Interviewer: The target is a Lysinibacillus ATPase of the T2SS/T4P/T4SS family, possibly just one domain: MQNFETVVEQKCEQLLLKAYNFGASDILLVPESVHYRIYFRKYDRLLHAGELPHDLAERMISFYKFLAALDISERRKPHLYN

The starting antibody Fv, numbered sequentially along each chain, is: VH: EVKLEESGGGLVQPGGSMKLSCAASGFTSLPHLVDWVRQSPEKGLEWVAEILKILGILAIHYAESVKGRFTVSRDDSKSSVYLQMNSLRAEDTGIYYCSGGLGSYWGQGTLVTVSA VL: QVVLTQSPGIMSASPGEKVTITCSASSSISDVYWFQQKPGTSPKLWIYSTNNLDSGVPARFRGSGSGTSYSLTISRMEAEDAATYYCQQRSKRPSTFGGGTKLEIK

Computed backbone of the complex, before any changes:
Amino acid sequence: MQNFETVVEQKCEQLLLKAYNFGASDILLVPESVHYRIYFRKYDRLLHAGELPHDLAERMISFYKFLAALDISERRKPHLYN
Amino acid sequence: EVKLEESGGGLVQPGGSMKLSCAASGFTSLPHLVDWVRQSPEKGLEWVAEILKILGILAIHYAESVKGRFTVSRDDSKSSVYLQMNSLRAEDTGIYYCSGGLGSYWGQGTLVTVSA
Amino acid sequence: QVVLTQSPGIMSASPGEKVTITCSASSSISDVYWFQQKPGTSPKLWIYSTNNLDSGVPARFRGSGSGTSYSLTISRMEAEDAATYYCQQRSKRPSTFGGGTKLEIK
Repeated sequence: MQNFETVVEQKCEQLLLKAYNFGASDILLVPESVHYRIYFRKYDRLLHAGELPHDLAERMISFYKFLAALDISERRKPHLYN
Repeated sequence: EVKLEESGGGLVQPGGSMKLSCAASGFTSLPHLVDWVRQSPEKGLEWVAEILKILGILAIHYAESVKGRFTVSRDDSKSSVYLQMNSLRAEDTGIYYCSGGLGSYWGQGTLVTVSA
Repeated sequence: QVVLTQSPGIMSASPGEKVTITCSASSSISDVYWFQQKPGTSPKLWIYSTNNLDSGVPARFRGSGSGTSYSLTISRMEAEDAATYYCQQRSKRPSTFGGGTKLEIK
């Protein structure tokens, strides 16, 4: 049986890294009827970066919400984009 | 089969120390986020600590009731998370769980009893 | 810290009854997680991010709420639903759990 929740965290990390390496300022997860679409924003441009199934996207959003709730006033700050 | 398993619980006197282990197996890597949660009849579930490692950045937080006495750590090479508990008190008595993936995985728990 | 108050603390329901368990927060939060626990077992994730059922959770369960008021609803009680239910918030540090609701079958 596949480890769905381990895949979620890994996917979240991979997407953050891809956005960082691309130089994106923002990651947008946009719900559509059959999936979520992923966009990277760089300057004023939106670039299509892929799609996610709804269930995976909802779990990824939950993890990103947790990451965004971190108190980043600590010396070791993650900068998270969604 | 993926599994989290706690170990290291037992009986300890007030003021004593104890180290708990949380071993992850069947995972491709240790979960990025691992929580320690304890349970007692009088308090129910109580969040104790978290350790998050993502993009090489480590973030650690503690419940106020354990801050300064408990230390969480991780060893990726052993797929394990640890909870070092010092200056133990009777109110630290309970079943200690490690949990991953925002509560998607739980171990079976290990009992810690702090009693004179 | 955010205090989560669950109500009721304990209740009984007959098979087929609608069940509602509430989780009230002392200040506004963005979402809650619900856990089911049966005696002698570990908690299990039941509902994540307020309204998403975890895999394998029966469709008779529903999560809802926002701000300071959240609920778990069972449209028709089944014997297997007898358990203790906990809510958790992760929106504000430190993370906190509610005190639990013990749900019994009549």

Designer: Every structure and outcome here is computed, and none is measured.

Interviewer: What is the verdict on heavy-chain Leu102Val?

Designer: Predicted to be detrimental. Leucine in CDR-H3 lies against both Phe63 and Phe66 on a target helix. The shorter valine keeps only Phe63, and heavy-chain Glu50 also loses Phe66. This aromatic patch probably needs leucine's reach.

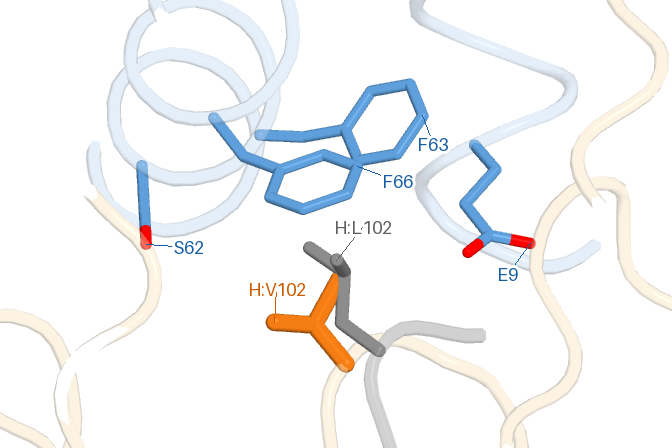
Heavy-chain Leu102Val near target Phe63 and Phe66, with the old side chain gray, the new one orange and target residues blue. Dashes in these pictures mark polar contacts in a single prediction; some don't hold up in repeat predictions, and the text doesn't count them.

Interviewer: Does heavy-chain Ser29Tyr make this a weaker binder?

Designer: Not weaker, just equivalent in the prediction. The CDR-H1 serine only grazes target Thr6 and Gln10. Tyrosine rests on both and hydrogen-bonds to the Thr6 backbone, but those additions bring no clear benefit.

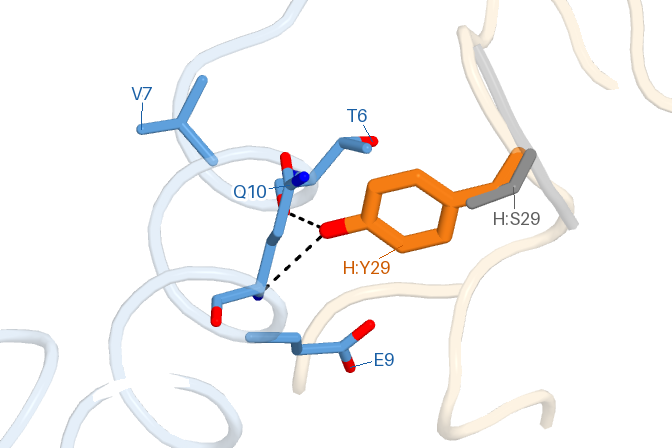
Heavy-chain Ser29Tyr beside target Thr6 and Gln10.

Interviewer: Is heavy-chain Leu58Phe predicted to strengthen or weaken binding?

Designer: Neither; predicted binding stays about the same. Neither side chain makes lasting contact with the target from this CDR-H2 position.

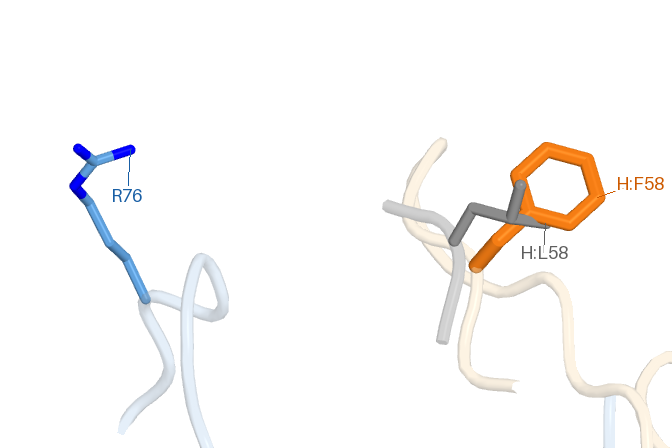
Heavy-chain Leu58Phe, shown with target Arg76.

Interviewer: Your verdict on heavy-chain Phe27Met with light-chain Tyr33Glu and Tyr48Arg?

Designer: Detrimental, as modelled. Methionine gives up Phe27's packing on target Asn3 and Thr6, and glutamate loses Tyr33's faint touch on target Ser62. The framework Tyr48 hydrogen-bonds to target Asp55 and lies against Glu58 and Arg59. Arginine forms a salt bridge with Asp55 but puts positive charge beside Arg59, and the pose shifts. Any of the three replacements could contribute.

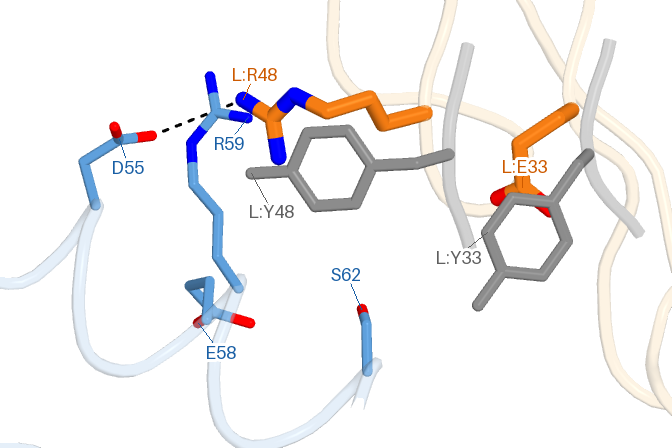
Light-chain Tyr48Arg and Tyr33Glu with target Asp55, Glu58, Arg59 and Ser62.

Interviewer: Might light-chain Ser55Tyr weaken binding?

Designer: It is predicted to be equivalent. Serine in CDR-L2 brushes target Arg59, and tyrosine merely brushes Arg59 and Met1, so the ring finds little to settle against.

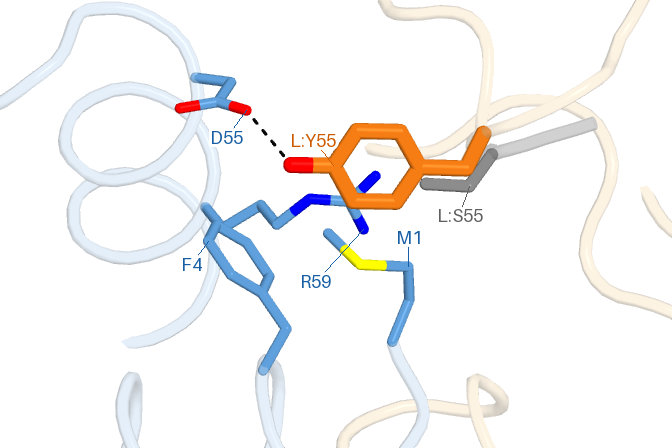
Light-chain Ser55Tyr near target Met1 and Arg59.

Interviewer: Do heavy-chain Pro31Thr, Glu50Thr and Leu52Tyr together strengthen or weaken binding?

Designer: They are predicted to weaken it greatly. Position 31 stays marginal to target Glu9. Tyr52 adds target Leu70 to leucine's contact with Leu67, but Thr50 loses target Phe66. Farther away, heavy-chain Ser104 and Tyr105 lose hydrogen bonds to target Glu5. Crowding by the tyrosine is possible, though this mutant cannot separate the causes.

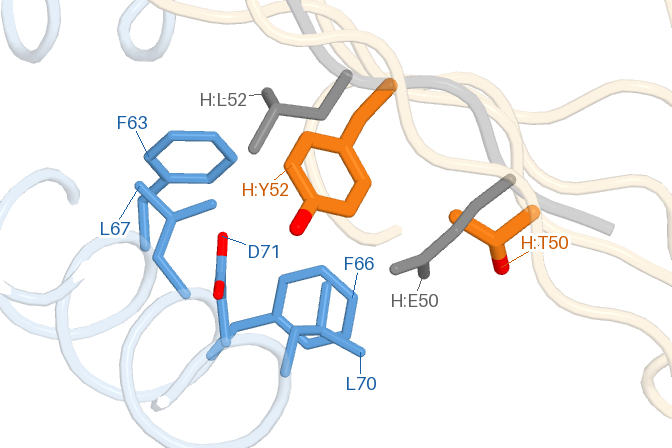
Heavy-chain Leu52Tyr and Glu50Thr near target Phe66, Leu67 and Leu70.

Interviewer: And the verdict on heavy-chain Ile57Pro and Leu58Val with light-chain Tyr48Ser?

Designer: Strongly detrimental in the prediction. The two heavy-chain residues have little contact to lose, whereas Tyr48 engages target Asp55, Glu58 and Arg59. The mutant has no reliable docking arrangement, so I cannot describe new contacts. Losing the ring or constraining CDR-H2 with proline could each matter.

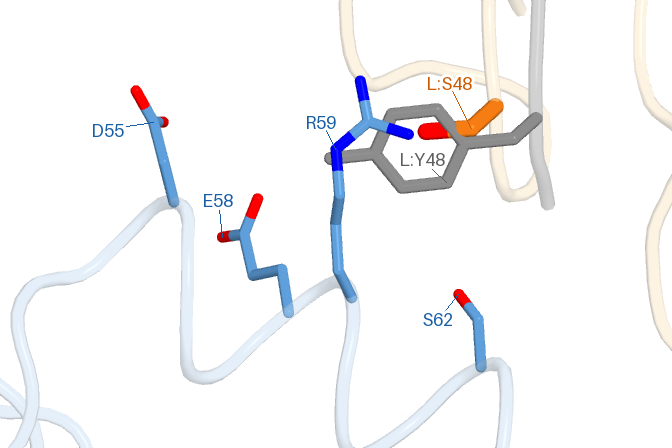
Light-chain Tyr48Ser with target Asp55, Glu58, Arg59 and Ser62.

Interviewer: Would heavy-chain Pro31Leu and Leu55Gly, plus light-chain Ser49Leu, make a weaker binder?

Designer: Yes, a much weaker one by prediction. Position 31 still only skims target Glu9. Glycine keeps the backbone hydrogen bond to target Glu13 but loses Leu55's packing against Glu13, Leu16 and Leu17. Leu49 touches target Ser62 without serine's hydrogen bond. Uncovering the target's leucines is a plausible cost, though it is not isolated.

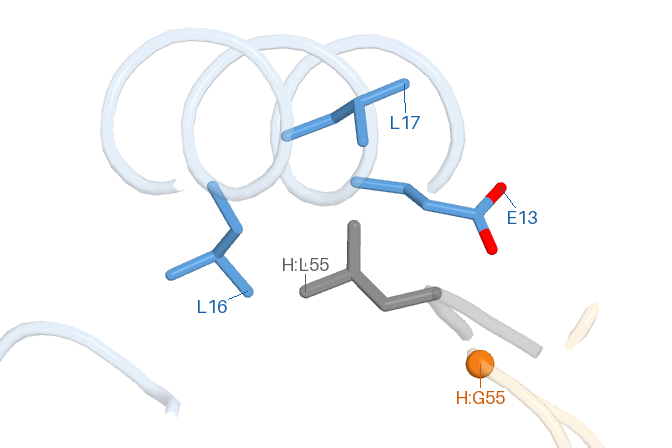
Heavy-chain Leu55Gly beside target Glu13, Leu16 and Leu17.

Interviewer: Which way is light-chain Tyr48Gln predicted to move binding?

Designer: Toward much weaker binding. Of tyrosine's target partners, Asp55, Glu58 and Arg59, glutamine retains only Arg59. The pose shifts, and heavy-chain hydrogen bonds to target Glu5 disappear. I infer that the broad ring helps seat the whole antibody.

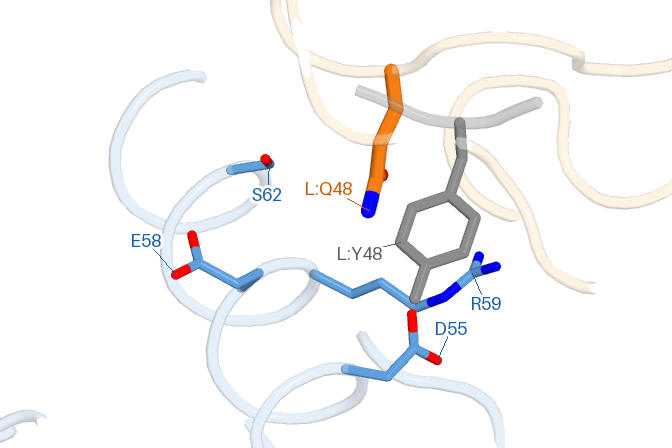
Light-chain Tyr48Gln with target Asp55, Glu58, Arg59 and Ser62.

Interviewer: What is the verdict on heavy-chain Gly56Gln?

Designer: Predicted to be severely detrimental. The CDR-H2 glycine has no stable target contact. Glutamine hydrogen-bonds to the backbones of target Ala24 and Ile27, but in a shifted pose that loses the bonds from heavy-chain Leu33 to target Glu9 and light-chain Tyr48 to target Asp55. Glycine may permit a loop shape that glutamine disfavors.

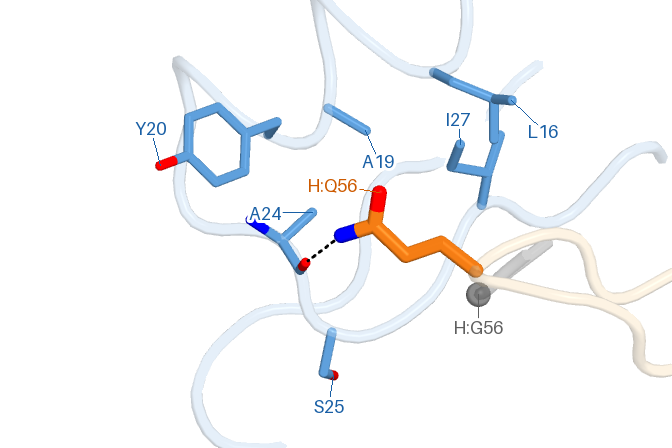
Heavy-chain Gly56Gln near target Ala24 and Ile27, with the old binder laid onto the new pose.

Interviewer: Does heavy-chain Leu52Ile with light-chain Ile29Val and Asn52Lys weaken binding?

Designer: No, predicted binding is comparable. Ile52 trades target Leu67 for Phe66 and Leu70, while heavy-chain Ile54 picks up Leu67, so the hydrophobic patch stays covered. Light-chain position 29 remains off the interface. Lys52 turns a glancing contact with target Glu58 into a salt bridge, without a net gain for the mutant.

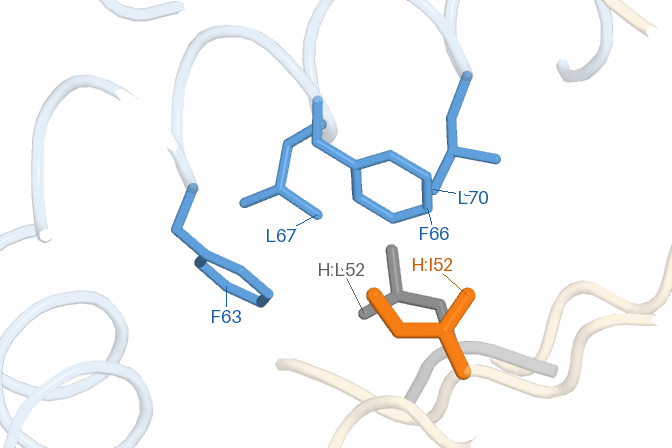
Heavy-chain Leu52Ile with target Phe63, Phe66, Leu67 and Leu70.

Interviewer: Is light-chain Asn52Leu expected to strengthen or weaken binding?

Designer: Neither; it is expected to stay similar. Leucine in CDR-L2 presses on target Glu58, which asparagine hardly reaches. Hydrogen bonds to target Arg59 and Ser62 appear elsewhere, while light-chain Tyr48 loses its bond to target Asp55. That bond may therefore be dispensable.

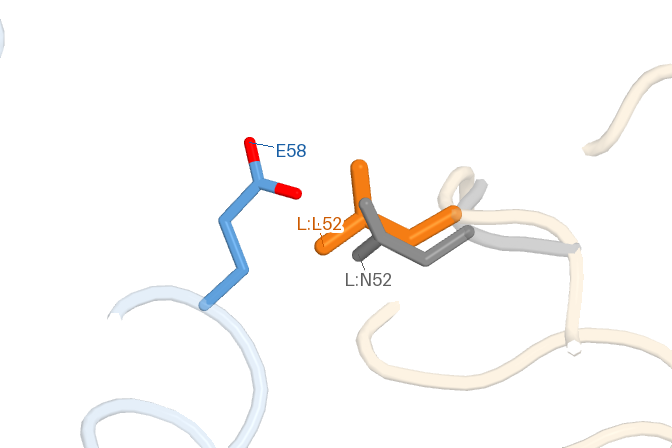
Light-chain Asn52Leu beside target Glu58.

Interviewer: Your verdict on light-chain Tyr48Trp?

Designer: Computed to be detrimental. Tryptophan keeps target Glu58 and Arg59, adds Ser62 and loses the Asp55 hydrogen bond. The heavy chain also loses contacts with target Glu9, Phe63 and Phe66. Since glutamine fares badly too, tyrosine's particular size and shape seem to matter.

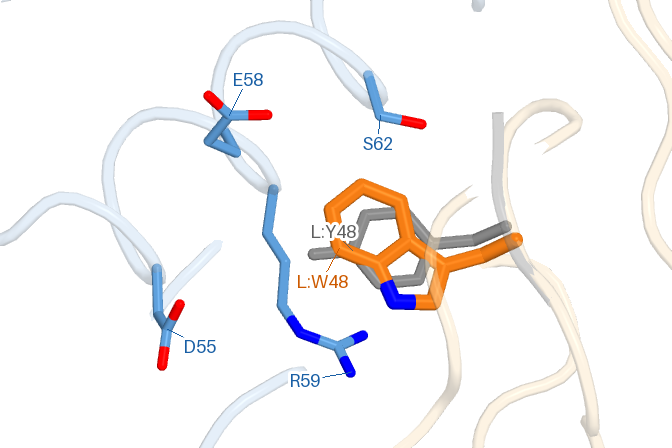
Light-chain Tyr48Trp with target Asp55, Glu58, Arg59 and Ser62.

Interviewer: Might heavy-chain His32Leu and Ile57Arg, with light-chain Arg90Ile, give a weaker binder?

Designer: An equivalent one, the prediction says. Leu32 keeps histidine's backbone hydrogen bond to target Glu9 and its packing on Glu9 and Gln10, swapping the Glu13 hydrogen bond for packing. Position 57 goes from grazing target Arg76 to bonding with the Ser73 backbone. Ile90 lies against target Phe66 as arginine does, suggesting that this contact needs no charge.

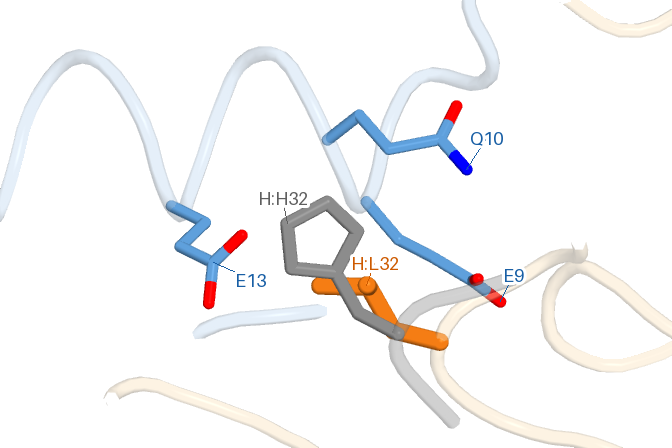
Heavy-chain His32Leu with target Glu9, Gln10 and Glu13.

Interviewer: Are heavy-chain Ser29Tyr and Ile54Phe, with light-chain Ser55Arg, predicted to strengthen or weaken binding?

Designer: Predicted to strengthen it, and this mutant becomes the template. In CDR-H2, Ile54 contacts target Glu13 and Phe63. Phenylalanine adds Cys12, Leu16 and Leu67, spanning a largely hydrophobic surface across two helices. Tyr29 packs against and hydrogen-bonds to target Thr6 and Gln10, while Arg55 brings like charge near target Arg59. Phe54 is my likeliest explanation, since Ser29Tyr alone is neutral, but the gain belongs to the trio.

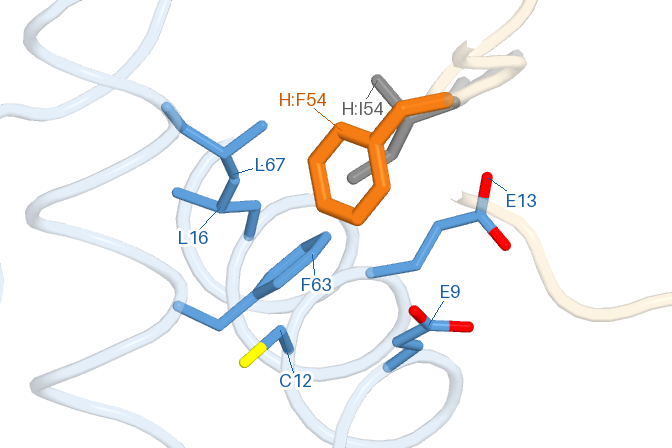
Heavy-chain Ile54Phe with target Cys12, Glu13, Leu16, Phe63 and Leu67.

Interviewer: On that template, what is the verdict on heavy-chain Leu33Tyr?

Designer: Predicted to be beneficial, so it is carried forward. The CDR-H1 leucine now touches target Phe63 and Phe66. Tyrosine keeps Phe66, gives up Phe63 and restores the backbone hydrogen bond to target Glu9. Light-chain Asp31 also gains a salt bridge with target Lys65. The ring may seat the loop better, since the restored bond does not use tyrosine's hydroxyl.

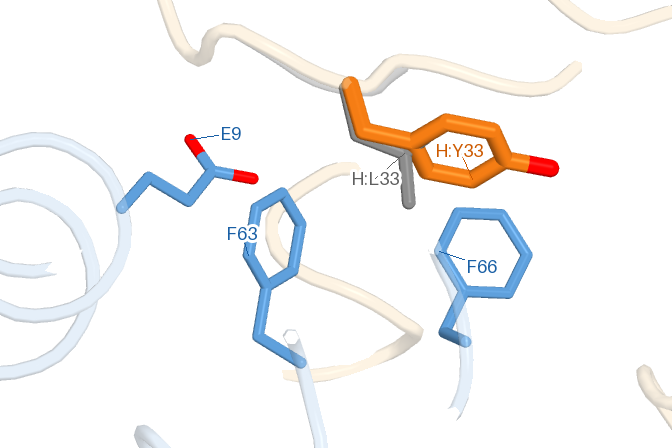
Heavy-chain Leu33Tyr with target Glu9, Phe63 and Phe66.

Interviewer: Does heavy-chain Gly101Val make it a weaker binder?

Designer: Not weaker; the prediction is stronger, in fact, and valine joins the template. Glycine in CDR-H3 scarcely meets target Glu9, whereas valine rests against it. It probably fills a small gap, as even glutamate offers nonpolar carbons to pack against.

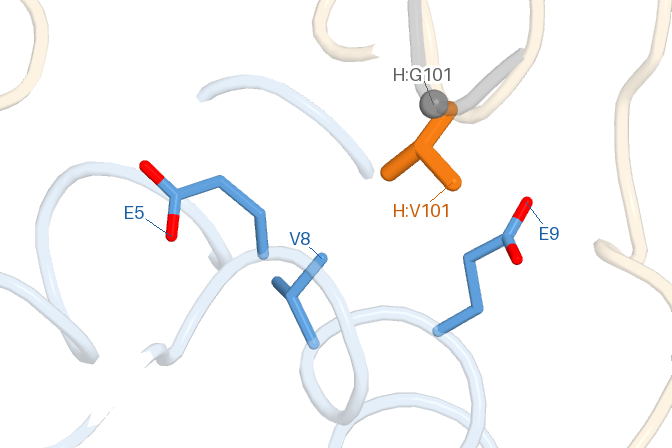
Heavy-chain Gly101Val near target Glu5, Val8 and Glu9.

Interviewer: Is heavy-chain His32Leu, alone on this template, predicted to strengthen or weaken binding?

Designer: Neither; predicted binding is much the same, and histidine stays. Both residues lie against target Glu9 and bond to it through their backbone. Leucine adds contact with target Glu13 to little effect, so the shared interactions may be what counts.

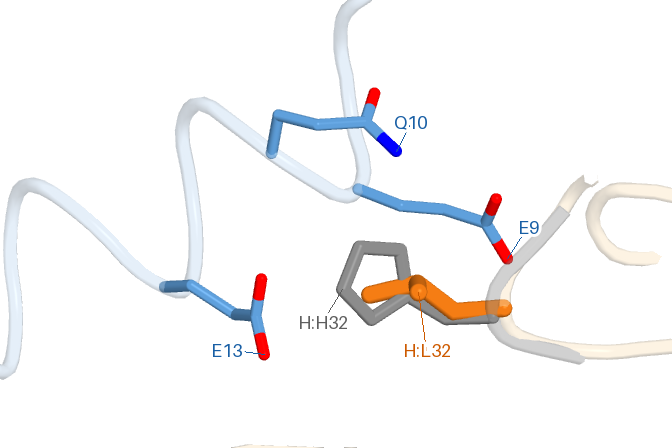
Heavy-chain His32Leu beside target Glu9, Gln10 and Glu13.

Interviewer: Which design is best overall?

Designer: The template carrying heavy-chain Ser29Tyr, Leu33Tyr, Ile54Phe and Gly101Val, plus light-chain Ser55Arg. It is predicted to bind far better than the start, with a confidently modelled interface in which Arg55 also forms a salt bridge with target Glu5.

Its sequence is: VH: EVKLEESGGGLVQPGGSMKLSCAASGFTYLPHYVDWVRQSPEKGLEWVAEILKFLGILAIHYAESVKGRFTVSRDDSKSSVYLQMNSLRAEDTGIYYCSGVLGSYWGQGTLVTVSA VL: QVVLTQSPGIMSASPGEKVTITCSASSSISDVYWFQQKPGTSPKLWIYSTNNLDRGVPARFRGSGSGTSYSLTISRMEAEDAATYYCQQRSKRPSTFGGGTKLEIK

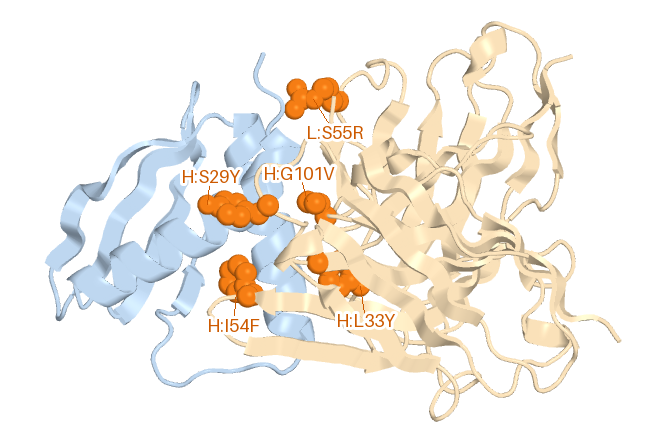
The final complex, with the target pale blue, the binder pale orange and side chains that differ from the start as orange spheres.

Interviewer: What does this target want from a binder?

Designer: The predictions favor close hydrophobic cover of target Leu16, Leu17, Phe63, Phe66 and Leu67. The heavy chain supplies it with aromatic side chains at 33 and 54 and leucines at 55 and 102, although the evidence for 54 and 55 comes from combined replacements. Target Glu9 is best served by backbone hydrogen bonds from heavy-chain 32 and 33, with a compact valine at 101. On the light chain, tyrosine at 48 is preferred against target Glu58 and Arg59, with polar contacts to target Ser62 and Lys65 nearby.

The predictions argue against shortening heavy-chain Leu102, putting glutamine in place of heavy-chain Gly56, or replacing light-chain Tyr48 with glutamine or tryptophan. Extra bulk at the margins, such as heavy-chain 58 or light-chain 52, brings little, and new contacts are no help when the established pose is lost.